# Substitutions in a Minibinder Against a TIGR02391 Family Protein

The target is a TIGR02391 family protein.

Target sequence: MLPKALLHPVIVEKALVSFTRGEYDTAVFQAFKQVEIAVREAGGYSDKDFGMPLARKAFDPKKGPLSDMDIPEGEREGLQSLVAGALGSYKNPHSHRSVTIEDPTDAVEMIMLASHILRIVDSRLSKDVGTSPASTI

Starting binder sequence: NEFDEEKFKEWLKKNNPDIYEKVMRLADILVEAVREDLGGDFSDDDARRLRRRFIRIILYFVWVSLNQ

Predicted structure:
């Protein structure tokens, strides 16, 4: 069973219906599509930015707007690689699919990973959204 | 098609240990999130099985990134 309480609200909104209908590859695709949208928006990119290049620049260890410079560079590189691989692996269900998800447990785990990435993106928005205290002077 | 989990895991541990450690730490974080949600219905055997599955998925995504 999909643990709804653990899931990011966007995942519940966009992927849960497909999952409950047994459309597991659609549910996984929608989950990672929402990751892509969130990364694009949080990084200040446009609709022409997508896929692996989007993730690589958004999480670039040295200058990515979503990278956390307070953590070690190797960990930042790992996160960049994870998100890039995720966005590069899943395609629109209307294309000829190279991956079919038959086991609902596999779908749950992939959706949970997408949800976790969305929470990371949210945490970087909080860090970037801060209003400068000095602006009142 | 060409992904071999055990070969790639050992290659990554040798050639990029910082990324390898991130993979393992992330899998542990995800398992503990599930344990906190499920409580007493989540056994140590469940945790080990889920950890292996998260590691496989995370390794696959890292592998895709490095082979593109």
């Amino acid at each position: 069973m999909l643990p709804k309480a653990l899931l990011h609200p966007v995942i519940v909104e966009k992927a849960l219906v497909s999952f409950t209908r047994g459309e597991y590859d659609t549910a996984v695709f929608q989950a990672f599509k929402q990751v892509e949208i969130a990364v694009r928006e949080a990084g200040g990119y446009s609709d022409k930015d997508f896929g692996m290049p989007l993730a690589r620049k958004a999480f670039d260890p040295k200058k990515g707007p979503l990278s956390d410079m307070d953590i070690p560079e190797g960990e930042r590189e790992g996160l960049q690689s994870l998100v890039a691989g995720a966005l590069g692996s899943y395609k629109n269900p209307h294309s000829h699919r190279s991956v079919t998800i038959e086991d609902p447990t596999d779908a749950v785990e992939m959706i949970m990973l997408a949800s976790h990435i969305l929470r990371i993106v949210d945490s970087r928005l909080s860090k970037d959204v801060g209003t400068s205290p000095a602006s009142t002077i | 098609n060409e992904f071999d989990e055990e070969k790639f895991k050992e290659w990554l541990k040798k050639n990029n240990p910082d990324i390898y450690e991130k993979v393992m730490r992330l899998a542990d974080i995800l398992v503990e999130a599930v344990r906190e949600d499920l409580g007493g219905d989540f056994s140590d055997d469940d945790a080990r099985r889920l950890r292996r599955r998260f590691i496989r998925i995370i390794l696959y995504f890292v592998w895709v990134s490095l082979n593109q």

All structures and effects described here are computed predictions, plausible but unverified by measurement.

## Tyr60Thr

This mutant models Tyr60Thr, which appears to impair binding. A large aromatic side chain in binder helix 3 becomes short and branched. Neither version has a reliable placement on the target, so contacts cannot explain the loss. The starting sequence remains the working design.

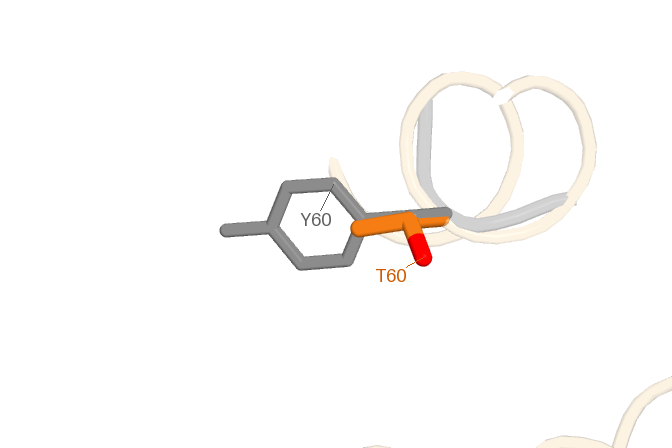
Tyr60Thr, with the old binder overlaid on the new pose, the old side chain gray and the new orange; target residues, blue in close-ups, are too distant to appear. Only one of the repeated predictions is pictured each time, with dashes for its possible hydrogen bonds; the text goes by what most predictions agree on, which may be fewer bonds.

## Phe61Leu

Phe61Leu leaves the binder's predicted hold looser than that of the working design. Leucine keeps this helix 3 position hydrophobic but lacks the flat ring. The docking is uncertain with either residue, and phenylalanine stays.

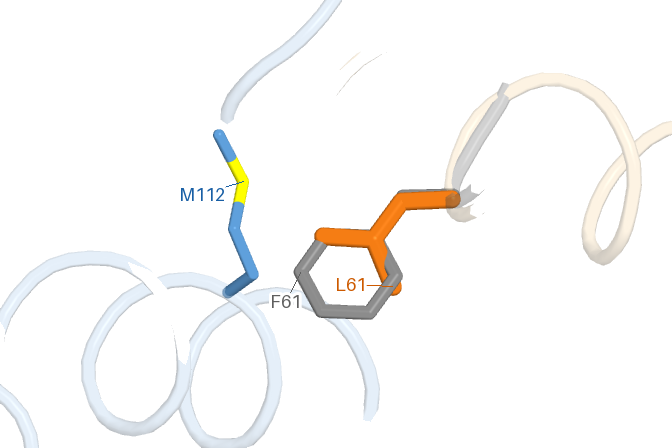
Phe61Leu near target Met112, with the old binder overlaid on the new pose.

## Leu26Ala

The computed effect of Leu26Ala on binding is detrimental. Alanine removes most of a hydrophobic side chain from binder helix 2, though without a dependable complex the cost cannot be traced to any contact. Leucine is kept.

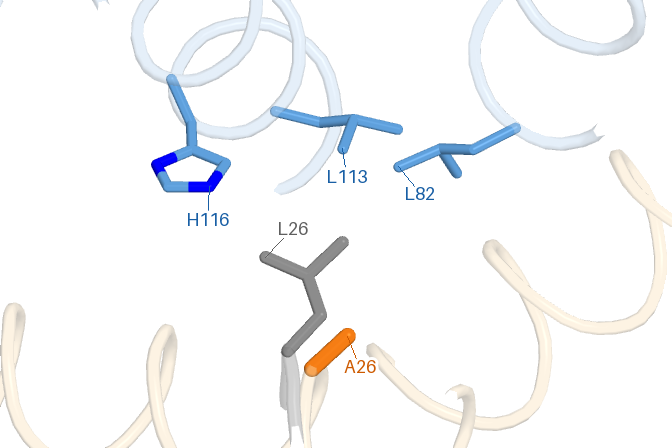
Leu26Ala with target Leu82, Leu113 and His116.

## Phe61Tyr

When Phe61Tyr is modeled, binding appears to weaken. The ring in helix 3 gains a hydroxyl, a group that needs room and is costly to bury unpaired. Neither structure is certain enough to show whether that matters here, and the substitution is dropped.

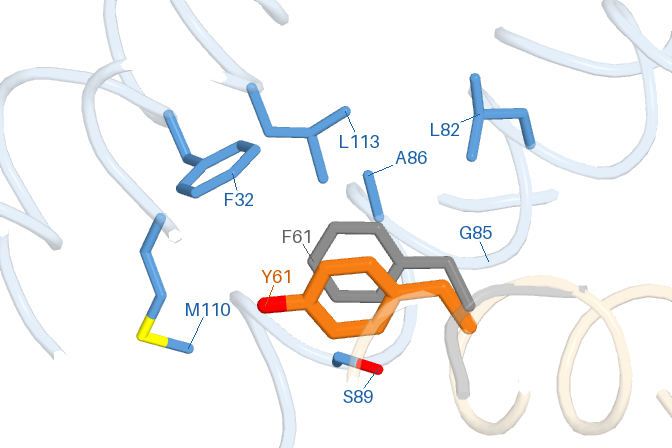
Phe61Tyr among target Phe32, Leu82, Gly85, Ala86, Ser89, Met110 and Leu113.

## Phe61Ile

Phe61Ile is predicted to loosen the binder's grip, and the binding mode remains unresolved. Since leucine, tyrosine and isoleucine all fall short, this helix 3 position may prefer a side chain that is both aromatic and wholly nonpolar. The working design keeps Phe61.

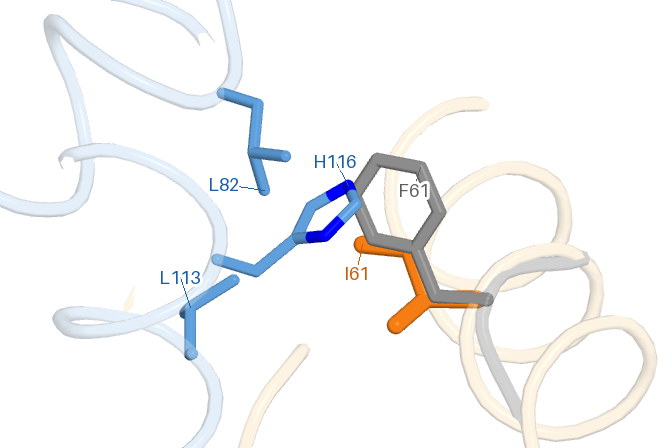
Phe61Ile with target Leu82, Leu113 and His116, the old binder superimposed on the new pose.

## Ile19Glu

Ile19Glu has an unfavorable effect on modeled binding and is not adopted. It puts a carboxylate in place of a hydrocarbon in helix 2. Burying that charge would be expensive, but neither model establishes its surroundings.

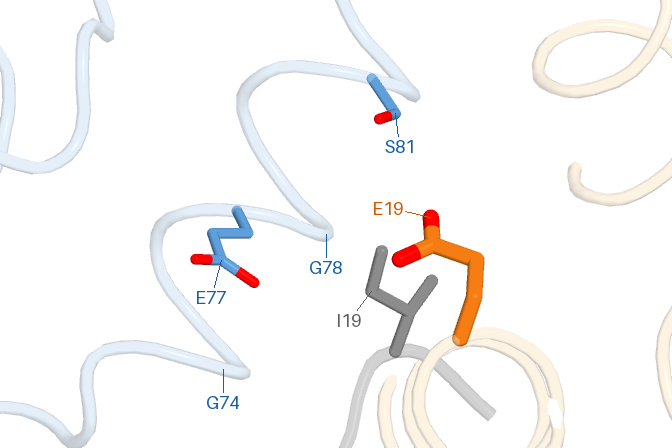
Ile19Glu with target Gly74, Glu77, Gly78 and Ser81.

## Arg53Ala

The substitution modeled here is Arg53Ala, and it appears to reduce binding. Helix 3 loses both a positive charge and a long side chain. With no trustworthy contacts before or after, the two losses cannot be separated. Arginine stays.

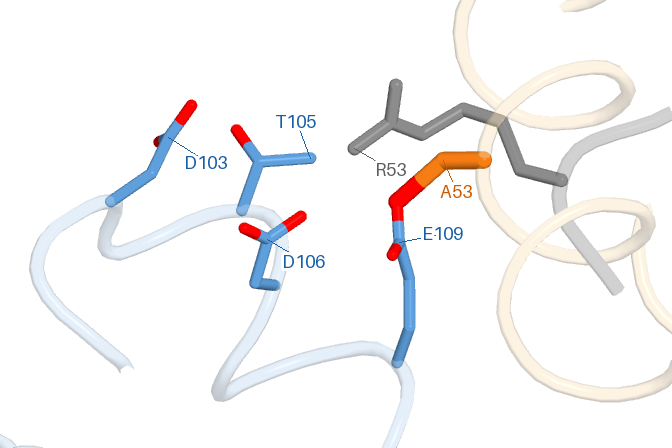
Arg53Ala with target Asp103, Thr105, Asp106 and Glu109.

## Ile57Ala

Ile57Ala leaves the expected hold weaker than the working design's and is set aside. Alanine generally suits a helix, so the loss of hydrophobic bulk from helix 3 is a likelier cause, although the uncertain docking identifies no partner.

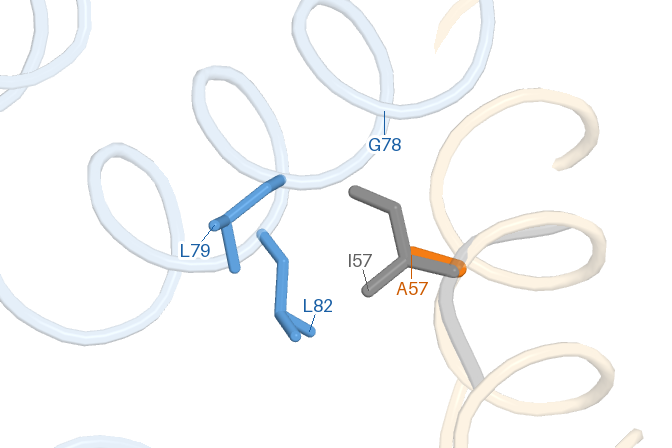
Ile57Ala with target Gly78, Leu79 and Leu82, the old binder overlaid on the new pose.

## Leu30Ser

The predicted effect of Leu30Ser is adverse. Serine is smaller, more polar and less helix-forming than leucine, and any of these could matter in helix 2. Neither version settles convincingly on the target, and leucine remains.

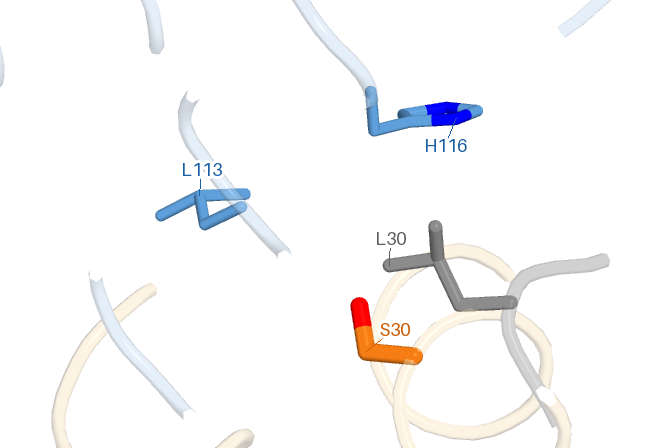
Leu30Ser with target Leu113 and His116.

## Gln68Val

In the model, Gln68Val appears to impair binding. The binder's terminal loop residue trades a flexible amide for a compact nonpolar group. No reliable contacts account for the result, and the working design is unchanged.

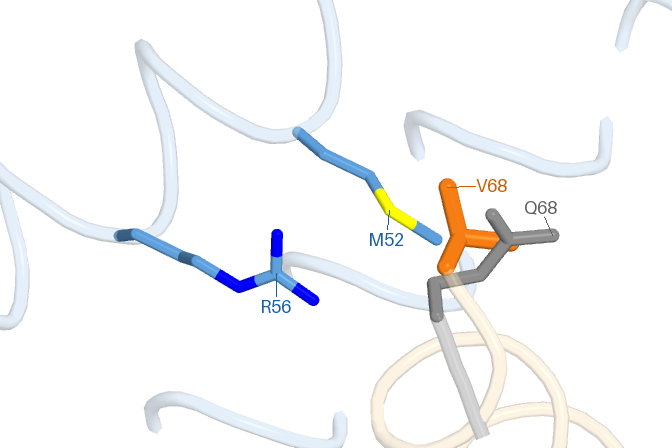
Gln68Val with target Met52 and Arg56.

## Arg53Met

Arg53Met slackens the computed hold on the target, so arginine is retained. Methionine preserves much of the side chain's length in helix 3, yet it loses ground as alanine does. This suggests that the charged tip matters, though the geometry is too doubtful to confirm it.

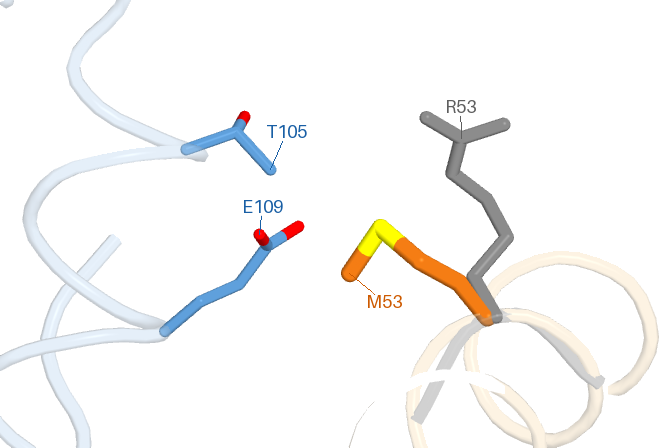
Arg53Met with target Thr105 and Glu109, the old binder superimposed on the new pose.

## Lys22Gln

The effect of Lys22Gln on predicted binding is strongly favorable. With lysine the binder has no well-defined placement; with glutamine it acquires one, and Gln22 in helix 2 rests against target Glu75.

Simple charge pairing does not explain the gain, since lysine would ordinarily complement a glutamate. The shorter, neutral amide may be easier to accommodate where the surfaces meet. This mutant becomes the working design.

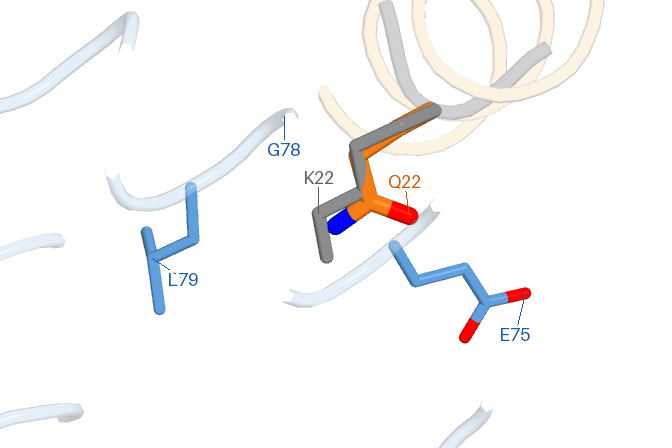
Lys22Gln with target Glu75, Gly78 and Leu79.

## Leu30Arg

Modeled on the new working design, Leu30Arg appears to weaken binding. Leu30 in helix 2 lies against target His116. Arginine keeps that contact and adds a hydrogen bond to it, while binder Tyr60 gains contact with target Ser95.

The added contacts do not explain the loss. Because serine also fares worse, the position probably favors a nonpolar side chain, and leucine stays.

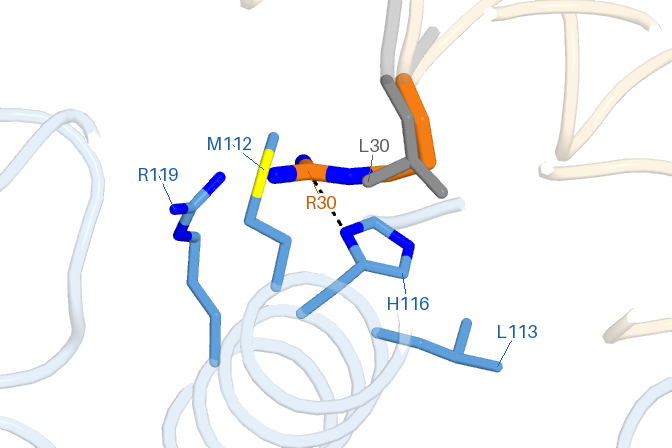
Leu30Arg with target Met112, Leu113, His116 and Arg119.

## Asp37Gly

Asp37Gly leaves the predicted hold far looser. Asp37 in helix 2 leans on target Leu6, which glycine only grazes, and binder Tyr60 loses contact with target Val99. Removing the side chain may both sacrifice packing and make the helix more flexible, shifting the binder. Aspartate is kept.

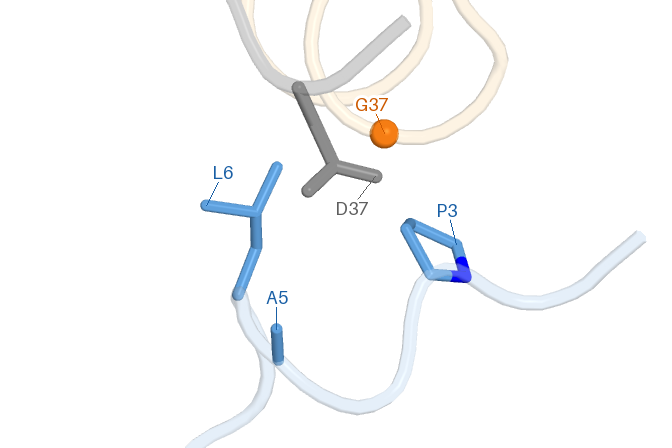
Asp37Gly with target Pro3, Ala5 and Leu6.

## Val64Leu

Val64Leu is detrimental to computed binding. Valine in helix 3 sits against target Gly85, whereas leucine meets target Ser89 instead. Glycine allows a neighboring helix to approach closely, so the shorter side chain plausibly fits better. The working design retains valine.

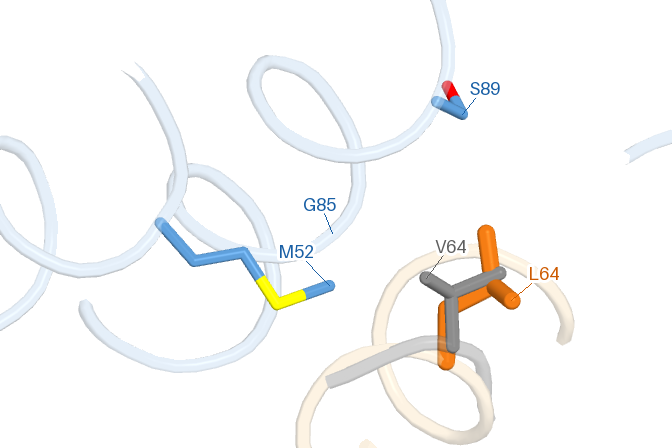
Val64Leu with target Met52, Gly85 and Ser89.

## Asp18Gly

This mutant models Asp18Gly, which appears to enhance binding greatly. Asp18 in helix 2 presses on target Gly74, while glycine only brushes Gly74 and Glu75. Elsewhere, binder Ile58 gains contact with target Leu82, and binder Leu26 parts from target His116.

Removing a carboxylate near Glu75 may relieve repulsion or crowding and let the helices settle differently. The substitution joins Lys22Gln in the working design.

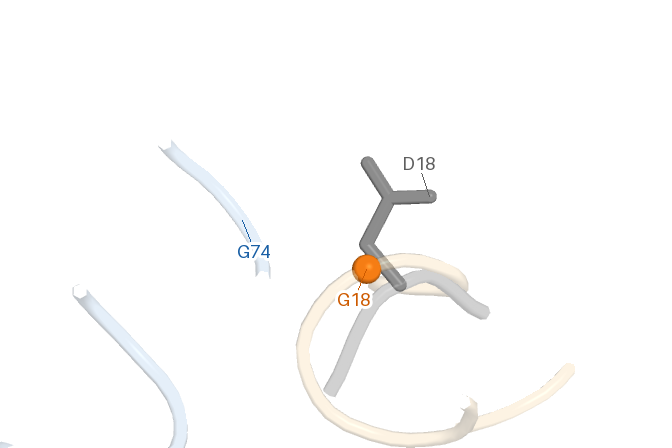
Asp18Gly beside target Gly74.

## Arg49Glu

Arg49Glu leaves the predicted hold about as it was. Neither side chain at this helix 3 position makes lasting contact with the target, which probably explains why even a charge reversal is tolerated. It is not carried forward.

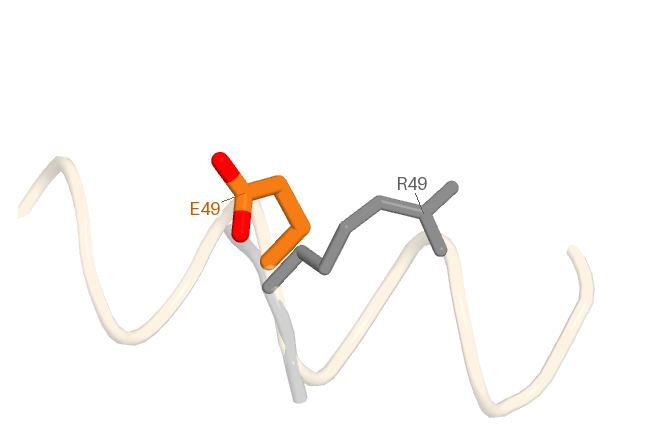
Arg49Glu, with no target residue near enough to be shown.

## Asp37Glu

The effect of Asp37Glu on modeled binding is essentially neutral, and aspartate stays. Both acids reach target Leu6 from helix 2. Set beside the glycine mutant, this suggests that having a side chain matters more than its exact length; the role of the charge is not isolated.

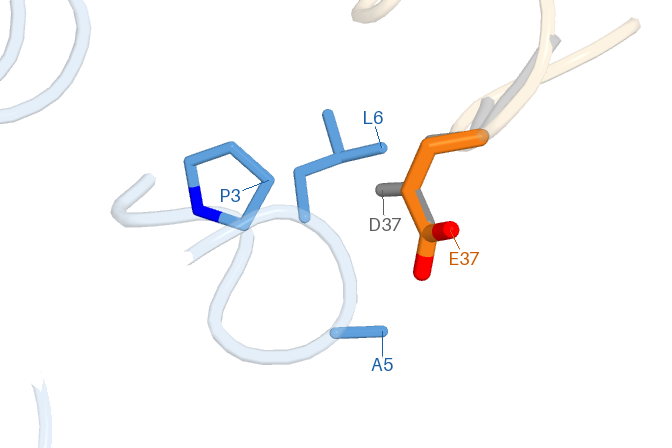
Asp37Glu with target Pro3, Ala5 and Leu6.

## What the target favors

The best design overall carries Asp18Gly and Lys22Gln. It is predicted to bind far better than the starting sequence, through a confidently modeled interface.

Final binder sequence: NEFDEEKFKEWLKKNNPGIYEQVMRLADILVEAVREDLGGDFSDDDARRLRRRFIRIILYFVWVSLNQ

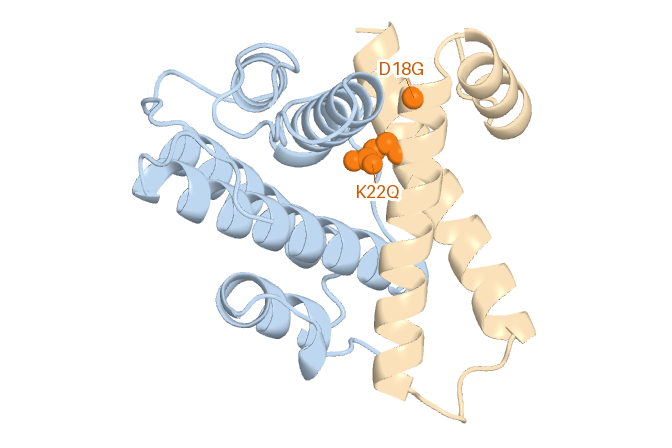
The final complex, with the target pale blue, the binder pale orange and the substitutions Asp18Gly and Lys22Gln as orange spheres.

The predictions favor a hydrophobic center on binder helix 3. Phe61 nests among target Phe32, Leu82, Gly85, Ala86, Ser89 and Leu113, where a plain aromatic ring appears best. Binder Ile57 meets target Glu109 and Met110, binder Ile58 and Val62 cover target Leu82, and the binder's compact Val64 suits target Gly85.

Polar contacts flank this center. Binder Arg53 forms salt bridges with target Asp106 and Glu109, arguing for a positive charge there, while binder Leu50 and Phe54 also lie against Glu109. At the other end, binder Ser65 makes a backbone hydrogen bond to target Arg56, and binder Gln68 touches target Met52.

On helix 2, the models favor nonpolar Ile19 against target Glu77 and Gly78, Leu30 against target His116, and a side chain at position 37 that reaches target Leu6. Near target Glu75, which pairs with binder Arg25, they prefer glycine at binder position 18 and neutral glutamine at 22.

The predictions argue against restoring the original charges at those two positions, trimming the binder's Leu26, Ile57 or Tyr60, making positions 19 or 30 polar, neutralizing Arg53, lengthening Val64, or placing glycine at position 37.